Mutating a nanobody against a DUF3168 domain-containing protein

A loop proline, cradled by aromatic side chains of the binder, was the landmark of this site on a DUF3168 domain-containing protein from Lactobacillaceae. The binder was a nanobody of 112 residues. All structures and outcomes came from computation, and none from experiment.

Target sequence: MKTPDQELFDFFYKASLDLGYSTYDHLEMDDIPYPFVVVSDTQIVQDPNKTAIAANVSVTIDVWGNQKQRQTVSKMLNSLLQAARKLDTTTSYQWAIRNQASSPRIIGDTSTGSFLFHGILDVEMKLI

Starting nanobody: EVQLVESGGGLVQAGGSLRLSCVASGITSSLNNAAWYRQPPGNERDWVATIYKTSITYADSVKGRFTVSRDNAKNTLYLQMNSLEPEDTATYYCWDNDRKIWGQGTLVTVSS

Predicted starting complex, target first:
Amino acid sequence: MKTPDQELFDFFYKASLDLGYSTYDHLEMDDIPYPFVVVSDTQIVQDPNKTAIAANVSVTIDVWGNQKQRQTVSKMLNSLLQAARKLDTTTSYQWAIRNQASSPRIIGDTSTGSFLFHGILDVEMKLI
Amino acid sequence: EVQLVESGGGLVQAGGSLRLSCVASGITSSLNNAAWYRQPPGNERDWVATIYKTSITYADSVKGRFTVSRDNAKNTLYLQMNSLEPEDTATYYCWDNDRKIWGQGTLVTVSS
């Protein structure tokens, strides 16, 4: 039986692949071609009114595109957000999205020497 | 060792069609998680389409004109390109997302 954070990570990783996106759990390689998705950090946030089960889990999903791919990155973020909104059950847990804590944004990034679009989707899901 | 070899490129007039192939050799596994990219002369490689199992996503510039398919028995990924335009001129590459390898490319030239 997996922990809530592991099941949520696995859900988004598989959802991204099933949407037809190149998907990774971390970046250790220089030459991964754009666009791609990184499903990475998860965090369990204990609900102070519950004692046995983590109440909230957050996942950060990053979408990277080159300078020609802003619209592509935007579409990918929206599709992943819709997958989060449709999630009600994983193998061991039931979930509800916290919409006010879940939002996409796109920023420009020049840190690599080339202009890139960096889509960021922070998703927070409540265990129910 | 896995190698990807693209073929099917050539010279075609605008409005024409071509079918590209990407054959994976040296393995028994299929190209379940793969993509097509293209590099126009003097430019960066541009994403064309990605396939994972039966799920396919296309770049807006090719959607409706290009179709990806796969023949697992032949370890081959296809790109059917219809209604070709001069801006489709590029070297086309196959990329394996799981193995993180490129093919050698096949040149497509679309004349007006």
């Amino acid at each position: 039986m997996k922990t809530p954070d592991q099941e949520l990570f696995d859900f988004f990783y598989k959802a991204s692949l099933d949407l037809g996106y190149s998907t990774y759990d971390h970046l250790e390689m220089d030459d991964i071609p754009y666009p791609f998705v990184v499903v990475s950090d998860t965090q369990i946030v204990q609900d102070p009114n519950k004692t046995a089960i983590a109440a909230n889990v957050s996942v950060t999903i990053d979408v990277w595109g080159n300078q020609k791919q802003r619209q592509t990155v935007s579409k990918m973020l929206n599709s992943l957000l819709q997958a989060a909104r449709k999630l009600d059950t994983t193998t061991s847990y039931q979930w509800a999205i916290r919409n006010q804590a879940s939002s996409p944004r796109i920023i420009g990034d020049t840190s690599t020497g080339s202009f890139l679009f960096h889509g960021i989707l922070d998703v927070e899901m409540k265990l129910i | 060792e896995v190698q990807l070899v693209e073929s099917g490129g050539g010279l075609v007039q605008a409005g024409g069609s071509l079918r590209l192939s990407c054959v994976a050799s040296g393995i028994t596994s299929s190209l379940n998680n793969a993509a097509w990219y293209r590099q126009p002369p003097g430019n960066e490689r541009d994403w064309v389409a990605t396939i994972y199992k039966t799920s396919i996503t296309y770049a807006d510039s090719v959607k409706g004109r290009f179709t990806v398919s796969r023949d697992n028995a032949k370890n081959t990924l296809y790109l059917q390109m219809n209604s070709l335009e001069p801006e489709d001129t590029a070297t086309y590459y196959c990329w394996d997302n799981d193995r993180k390898i490129w093919g050698q490319g096949t040149l497509v030239t679309v004349s007006s």

Residues are numbered sequentially along each chain, without an antibody numbering scheme. The proline, target Pro33, lay against binder Tyr37, Trp95 and Trp102. The binder's CDR2 loop met the end of a target helix and the turn after it, from Leu17 onward, while CDR3 reached Ser22, Tyr24, Met29 and Ile32. Each trial was compared with the parent, the best design up to that point.

The first trial assessed p.Tyr52Gln/p.Lys100Leu, and the binder was predicted to outperform the parent. Tyr52 had packed against target Leu17; glutamine also reached Gly20 and Tyr21 and hydrogen-bonded to the Tyr21 backbone. Leu100 kept the lysine's contacts with target Tyr24, Met29 and Ile32 and added Glu28. Leucine plausibly suited this largely hydrophobic patch, although neither mutation could be credited alone. Both were carried forward.

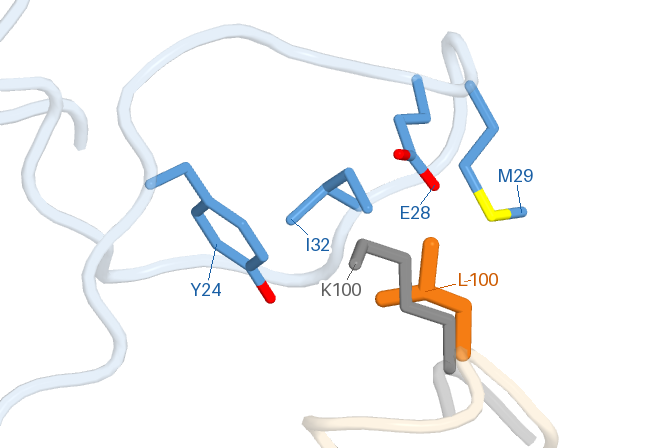
The p.Lys100Leu mutation beside target Tyr24, Glu28, Met29 and Ile32, with the old side chain gray, the new one orange and the target's residues blue. Each close-up shows one of several predicted models, with close polar atoms joined by dashes; the description keeps to bonds found in a majority of the models.

The pair p.Gln52Phe/p.Asn97Arg was predicted to make the binder far less potent. No reliable bound arrangement emerged. Binder Asn97 had hydrogen-bonded to target Ser22 and Tyr24, and a long, charged arginine may not have fitted there, but phenylalanine also removed the backbone bond made by Gln52. The parent was kept.

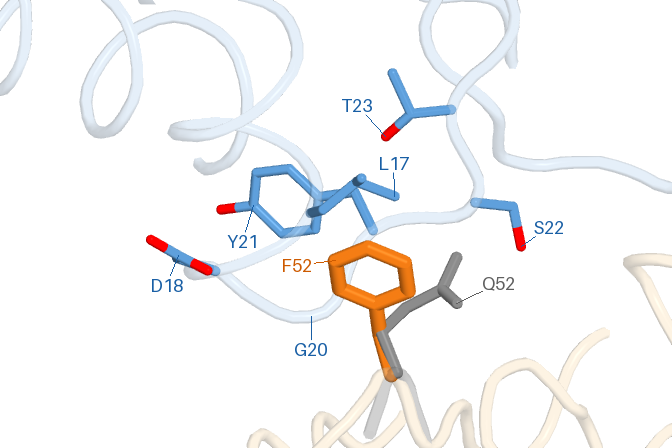
The p.Gln52Phe mutation, laid onto the parent's pose, near target Leu17, Gly20 and Tyr21.

As for p.Thr57Leu, it sharply weakened predicted affinity and was discarded. Threonine had hydrogen-bonded to the backbone of target Gly20 and packed against Gly20 and Tyr21. Leucine, larger and without a hydroxyl, kept only the Tyr21 contact, suggesting that greasy bulk could not replace the bond.

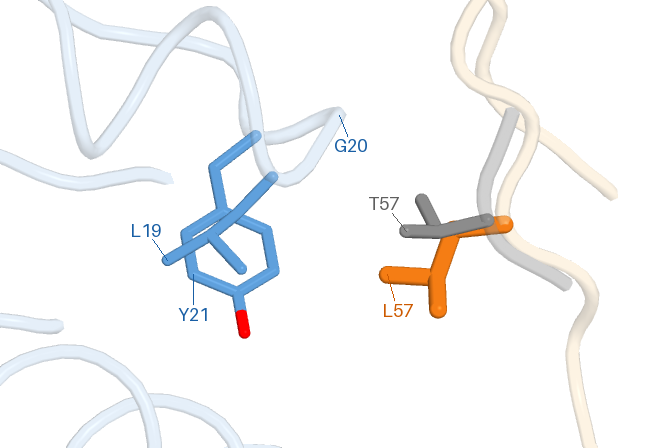
The p.Thr57Leu mutation beside target Leu19, Gly20 and Tyr21.

In the p.Asn97Ile variant, the binder's modelled hold on the target was much weaker, and the complex could not be placed with confidence. Isoleucine is close to asparagine in size but has no amide to bond with target Ser22 and Tyr24. This single change pointed to a need for polar partners there, and Asn97 stayed.

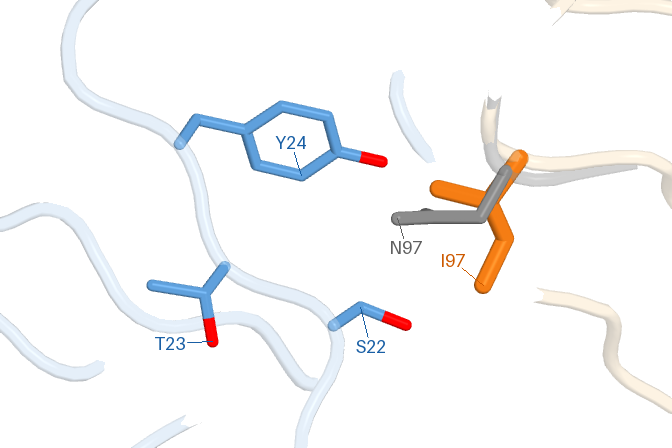
The p.Asn97Ile mutation, laid onto the parent's pose, near target Ser22 and Tyr24.

The p.Thr57Ser mutant looked like an improvement in the prediction and became the parent. Serine preserved the bond to the target Gly20 backbone and the contact with Tyr21, while packing against Gly20 was lost, as was that of binder Trp95 against target Ile32. These losses did not explain the gain, but a smaller residue may have seated its hydroxyl more easily.

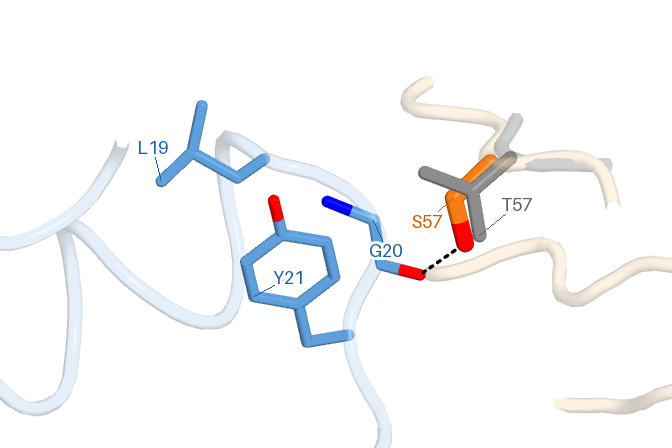
The p.Thr57Ser mutation beside target Leu19, Gly20 and Tyr21.

When p.Gln52Ile was assessed, the binder was predicted to surpass the parent, and the mutation was adopted. Isoleucine gave up the bond to the target Tyr21 backbone yet still packed against Leu17, Gly20 and Tyr21. Elsewhere, binder Glu44 gained a hydrogen bond to target Gln67. A compact hydrophobic side chain apparently suited this surface better than a flexible amide.

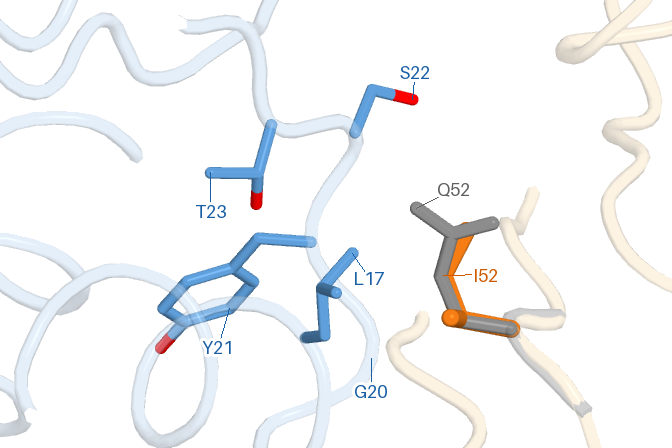
The p.Gln52Ile mutation beside target Leu17, Gly20 and Tyr21.

Introducing p.Ile56Met left the binder's expected potency about equal to the parent's. Both side chains only grazed target Leu19 and Gly20, so there was probably little to gain or lose. Binder Leu100 picked up target Tyr24, while binder Trp47 lost target Thr72. Isoleucine was retained.

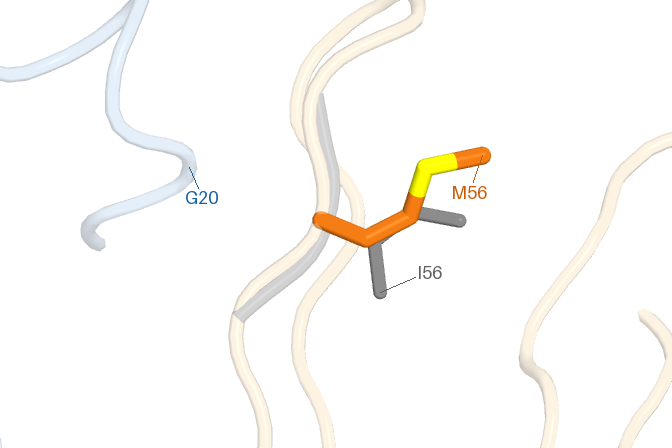
The p.Ile56Met mutation near target Gly20.

With p.Tyr58Asp/p.Leu100Asp, predicted affinity fell steeply, and no dependable complex was obtained. Binder Tyr58 had only brushed target Lys75, whereas Leu100 had packed against Met29 and Ile32. A carboxylate would be costly to bury on that patch, especially near the acidic target Glu28, though losing the tyrosine may also have mattered. Neither change was kept.

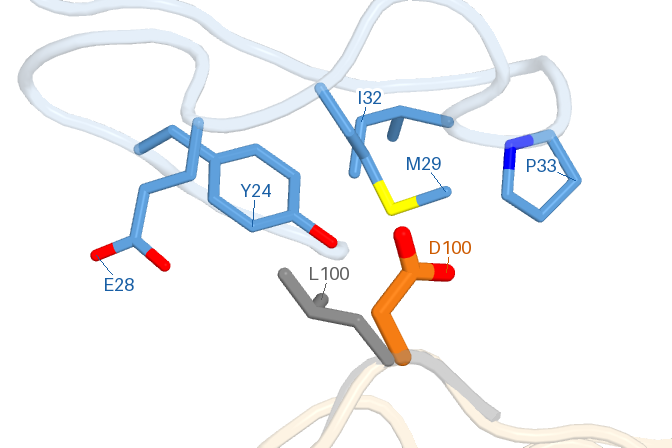
The p.Leu100Asp mutation, laid onto the parent's pose, near target Glu28, Met29 and Ile32.

In the p.Thr50Ser variant, the computed grip on the target was far weaker, so threonine remained. It had lightly touched target Gly20 and Ser22; serine touched only Gly20, and binder Ser57 lost its packing against target Tyr21. Such modest changes hardly accounted for the size of the effect. The missing methyl group may have helped to shape CDR2.

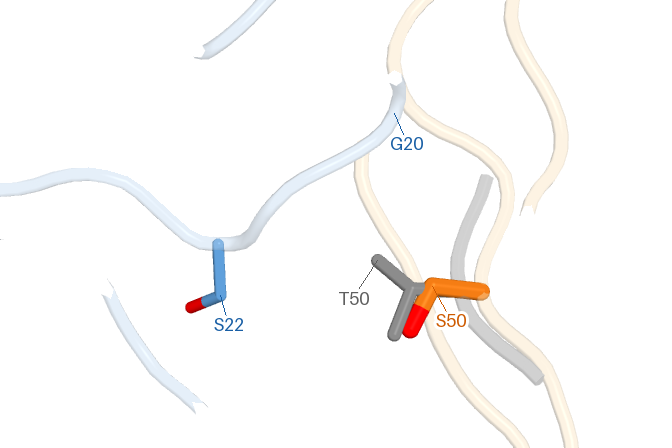
The p.Thr50Ser mutation beside target Gly20 and Ser22.

The p.Thr50Arg mutant appeared to be a large step backward in the calculation, with no credible binding pose, and was set aside. Arginine probably needed more room than the space by target Gly20 and Ser22 offered. Since both shrinking and enlarging this residue had gone badly, the position seemed to demand a close fit.

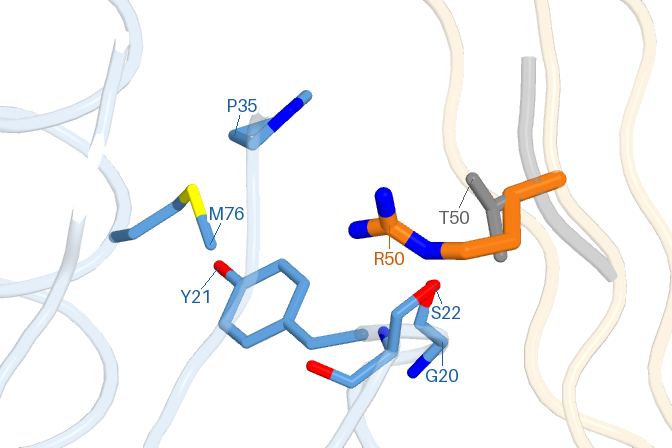
The p.Thr50Arg mutation, laid onto the parent's pose, near target Gly20, Ser22 and Pro35.

On assessment of p.Ile52Arg/p.Trp95Leu, the binder was predicted to fall far short of the parent, and its placement was uncertain. Arginine brought a charge to the surface formed by target Leu17, Gly20 and Tyr21, while leucine removed a broad ring from target Pro33. Prolines pack well on aromatic faces, so either change could have been responsible. Both were dropped.

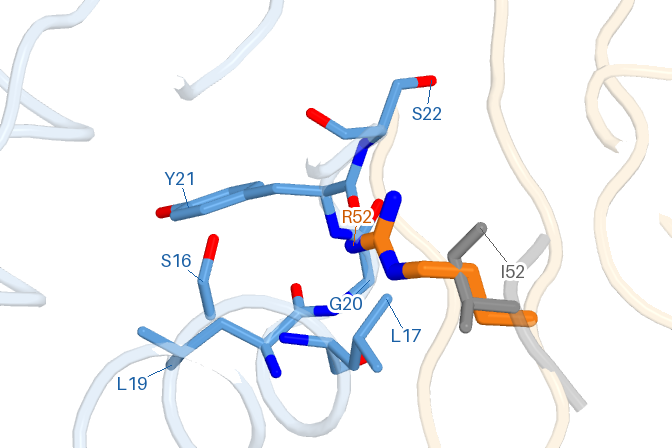
The p.Ile52Arg mutation, laid onto the parent's pose, near target Leu17, Gly20 and Tyr21.

The mutation p.Ser57Gly was expected to render the binder much less potent and was rejected. Glycine merely skimmed target Leu19 and Gly20, losing the Gly20 backbone bond and the Tyr21 packing; the bond from binder Glu44 to target Gln67 also vanished. Taken with the leucine and threonine results, this suggested that position 57 needed a hydroxyl on a small side chain.

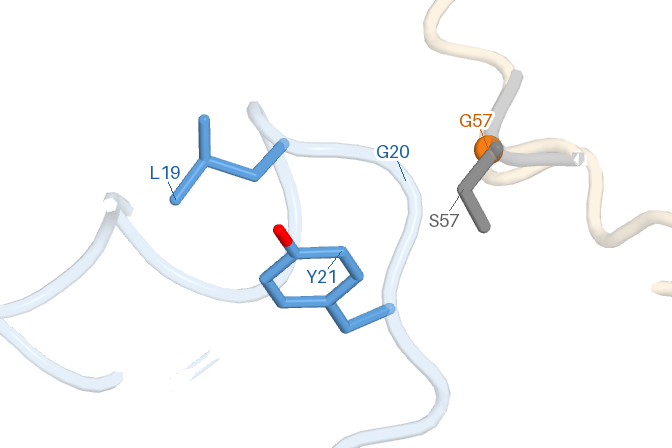
The p.Ser57Gly mutation beside target Leu19, Gly20 and Tyr21.

For p.Ile56Glu/p.Asn97Ser, computed affinity was greatly reduced, and no trustworthy pose was found. Serine, though polar, may have been too short to bridge target Ser22 and Tyr24 as asparagine had. Glutamate also placed a charge where isoleucine had grazed target Leu19 and Gly20, so the cause remained unresolved. The parent stood.

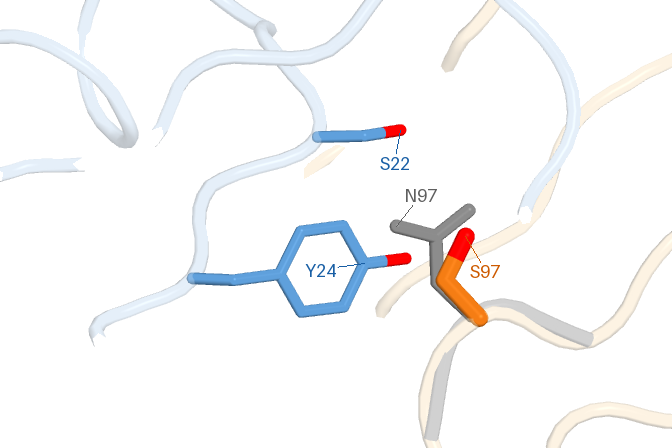
The p.Asn97Ser mutation, laid onto the parent's pose, near target Ser22 and Tyr24.

In the p.Ser55Glu variant, the binder's predicted hold was weaker, and serine was kept. It had packed against target Asp18 and hydrogen-bonded to its backbone. Glutamate retained the packing but lost the bond, and it set a negative charge beside an acidic residue, a likely source of repulsion.

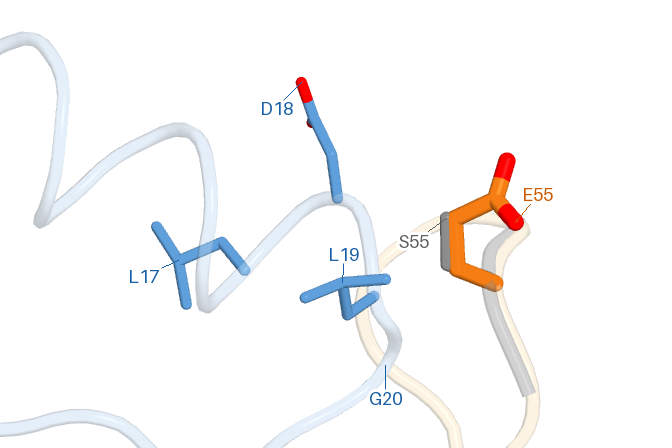
The p.Ser55Glu mutation beside target Leu17, Asp18 and Leu19.

The p.Ala34Met/p.Leu100Lys mutant looked like a setback in the model and was not pursued. Binder position 34, in CDR1, made no lasting target contact with either side chain. Restoring lysine at position 100 kept target Ile32 but lost Met29. Elsewhere, binder Asp60 gained a bond to target Gln71 and binder Glu44 lost its bond to Gln67. The result fitted a preference for leucine, although the methionine could have acted indirectly.

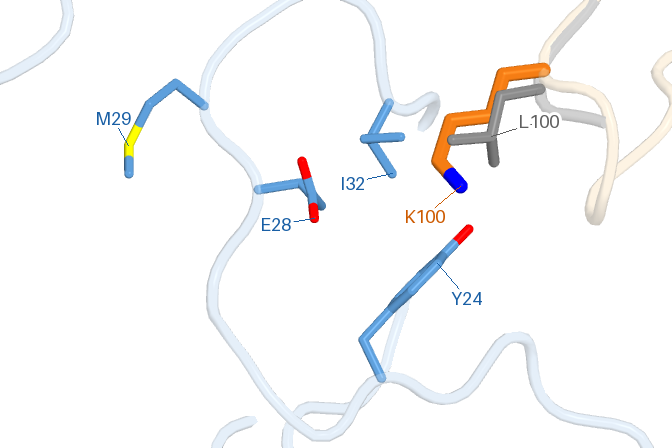
The p.Leu100Lys mutation beside target Tyr24, Glu28, Met29 and Ile32.

Assessment of p.Ser55Gly predicted a binder that performed like the parent, which was retained. Glycine lost the bond to the target Asp18 backbone, but neighbouring binder Thr54 now bonded to and packed against Asp18, perhaps compensating. Serine's bond thus seemed replaceable, which made charge or bulk the likelier trouble with glutamate.

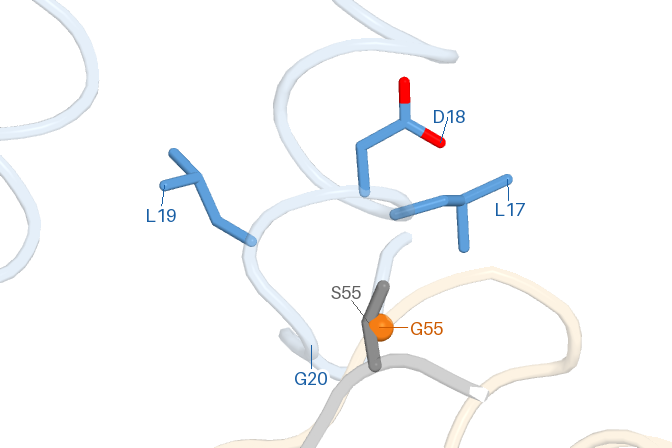
The p.Ser55Gly mutation beside target Leu17, Asp18 and Gly20.

With p.Ile56Val, the binder was predicted to be about as potent as the parent, which again stayed. Valine, like isoleucine and methionine, made only glancing contact with target Leu19 and Gly20. This peripheral position appeared to accept hydrophobic residues of different sizes.

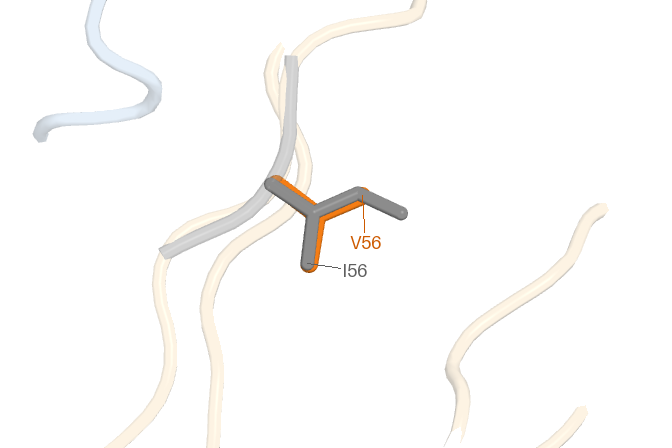
The p.Ile56Val mutation, with no target residue close enough to be drawn.

The best design overall was p.Tyr52Ile/p.Thr57Ser/p.Lys100Leu, which had a confidently modelled interface and was predicted to bind far better than the starting nanobody.

Final nanobody: EVQLVESGGGLVQAGGSLRLSCVASGITSSLNNAAWYRQPPGNERDWVATIIKTSISYADSVKGRFTVSRDNAKNTLYLQMNSLEPEDTATYYCWDNDRLIWGQGTLVTVSS

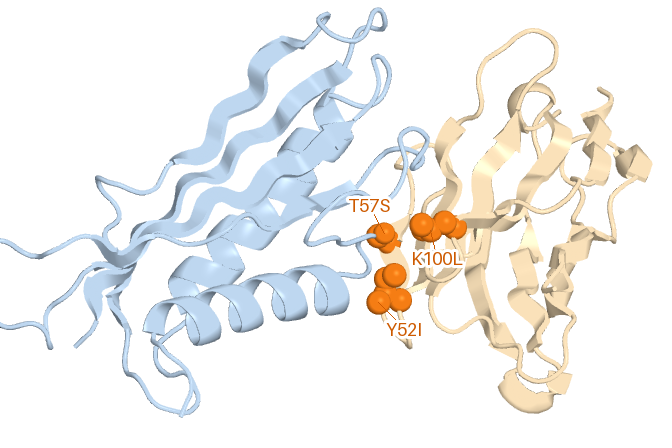
The whole final complex, with the target pale blue, the binder pale orange and the side chains that differ from the start shown as orange spheres.

Against this target, the predictions favored aromatic binder residues around the proline loop: Tyr37, Trp95 and Trp102 on Pro33, and Trp47 on Pro35. Binder Asp46 and Asp60 formed salt bridges with target Lys68 and Lys75. None of these binder residues was varied alone, so their importance was inferred mainly from their contacts.

In the binder's loops, the predictions favored a compact hydrophobic residue at 52 against target Leu17, Gly20 and Tyr21, serine at 57 for the Gly20 backbone, and asparagine at 97 for Ser22 and Tyr24. Threonine was preferred at 50, and leucine at 100 against target Met29 and Ile32, though the latter was tested only in pairs. Position 55 accepted serine or glycine, and 56 accepted isoleucine, methionine or valine. The predictions argued against resizing Thr50, removing the hydroxyl at 57 or the amide at 97, placing an acid beside target Asp18 and, more tentatively, putting charge on the hydrophobic patches.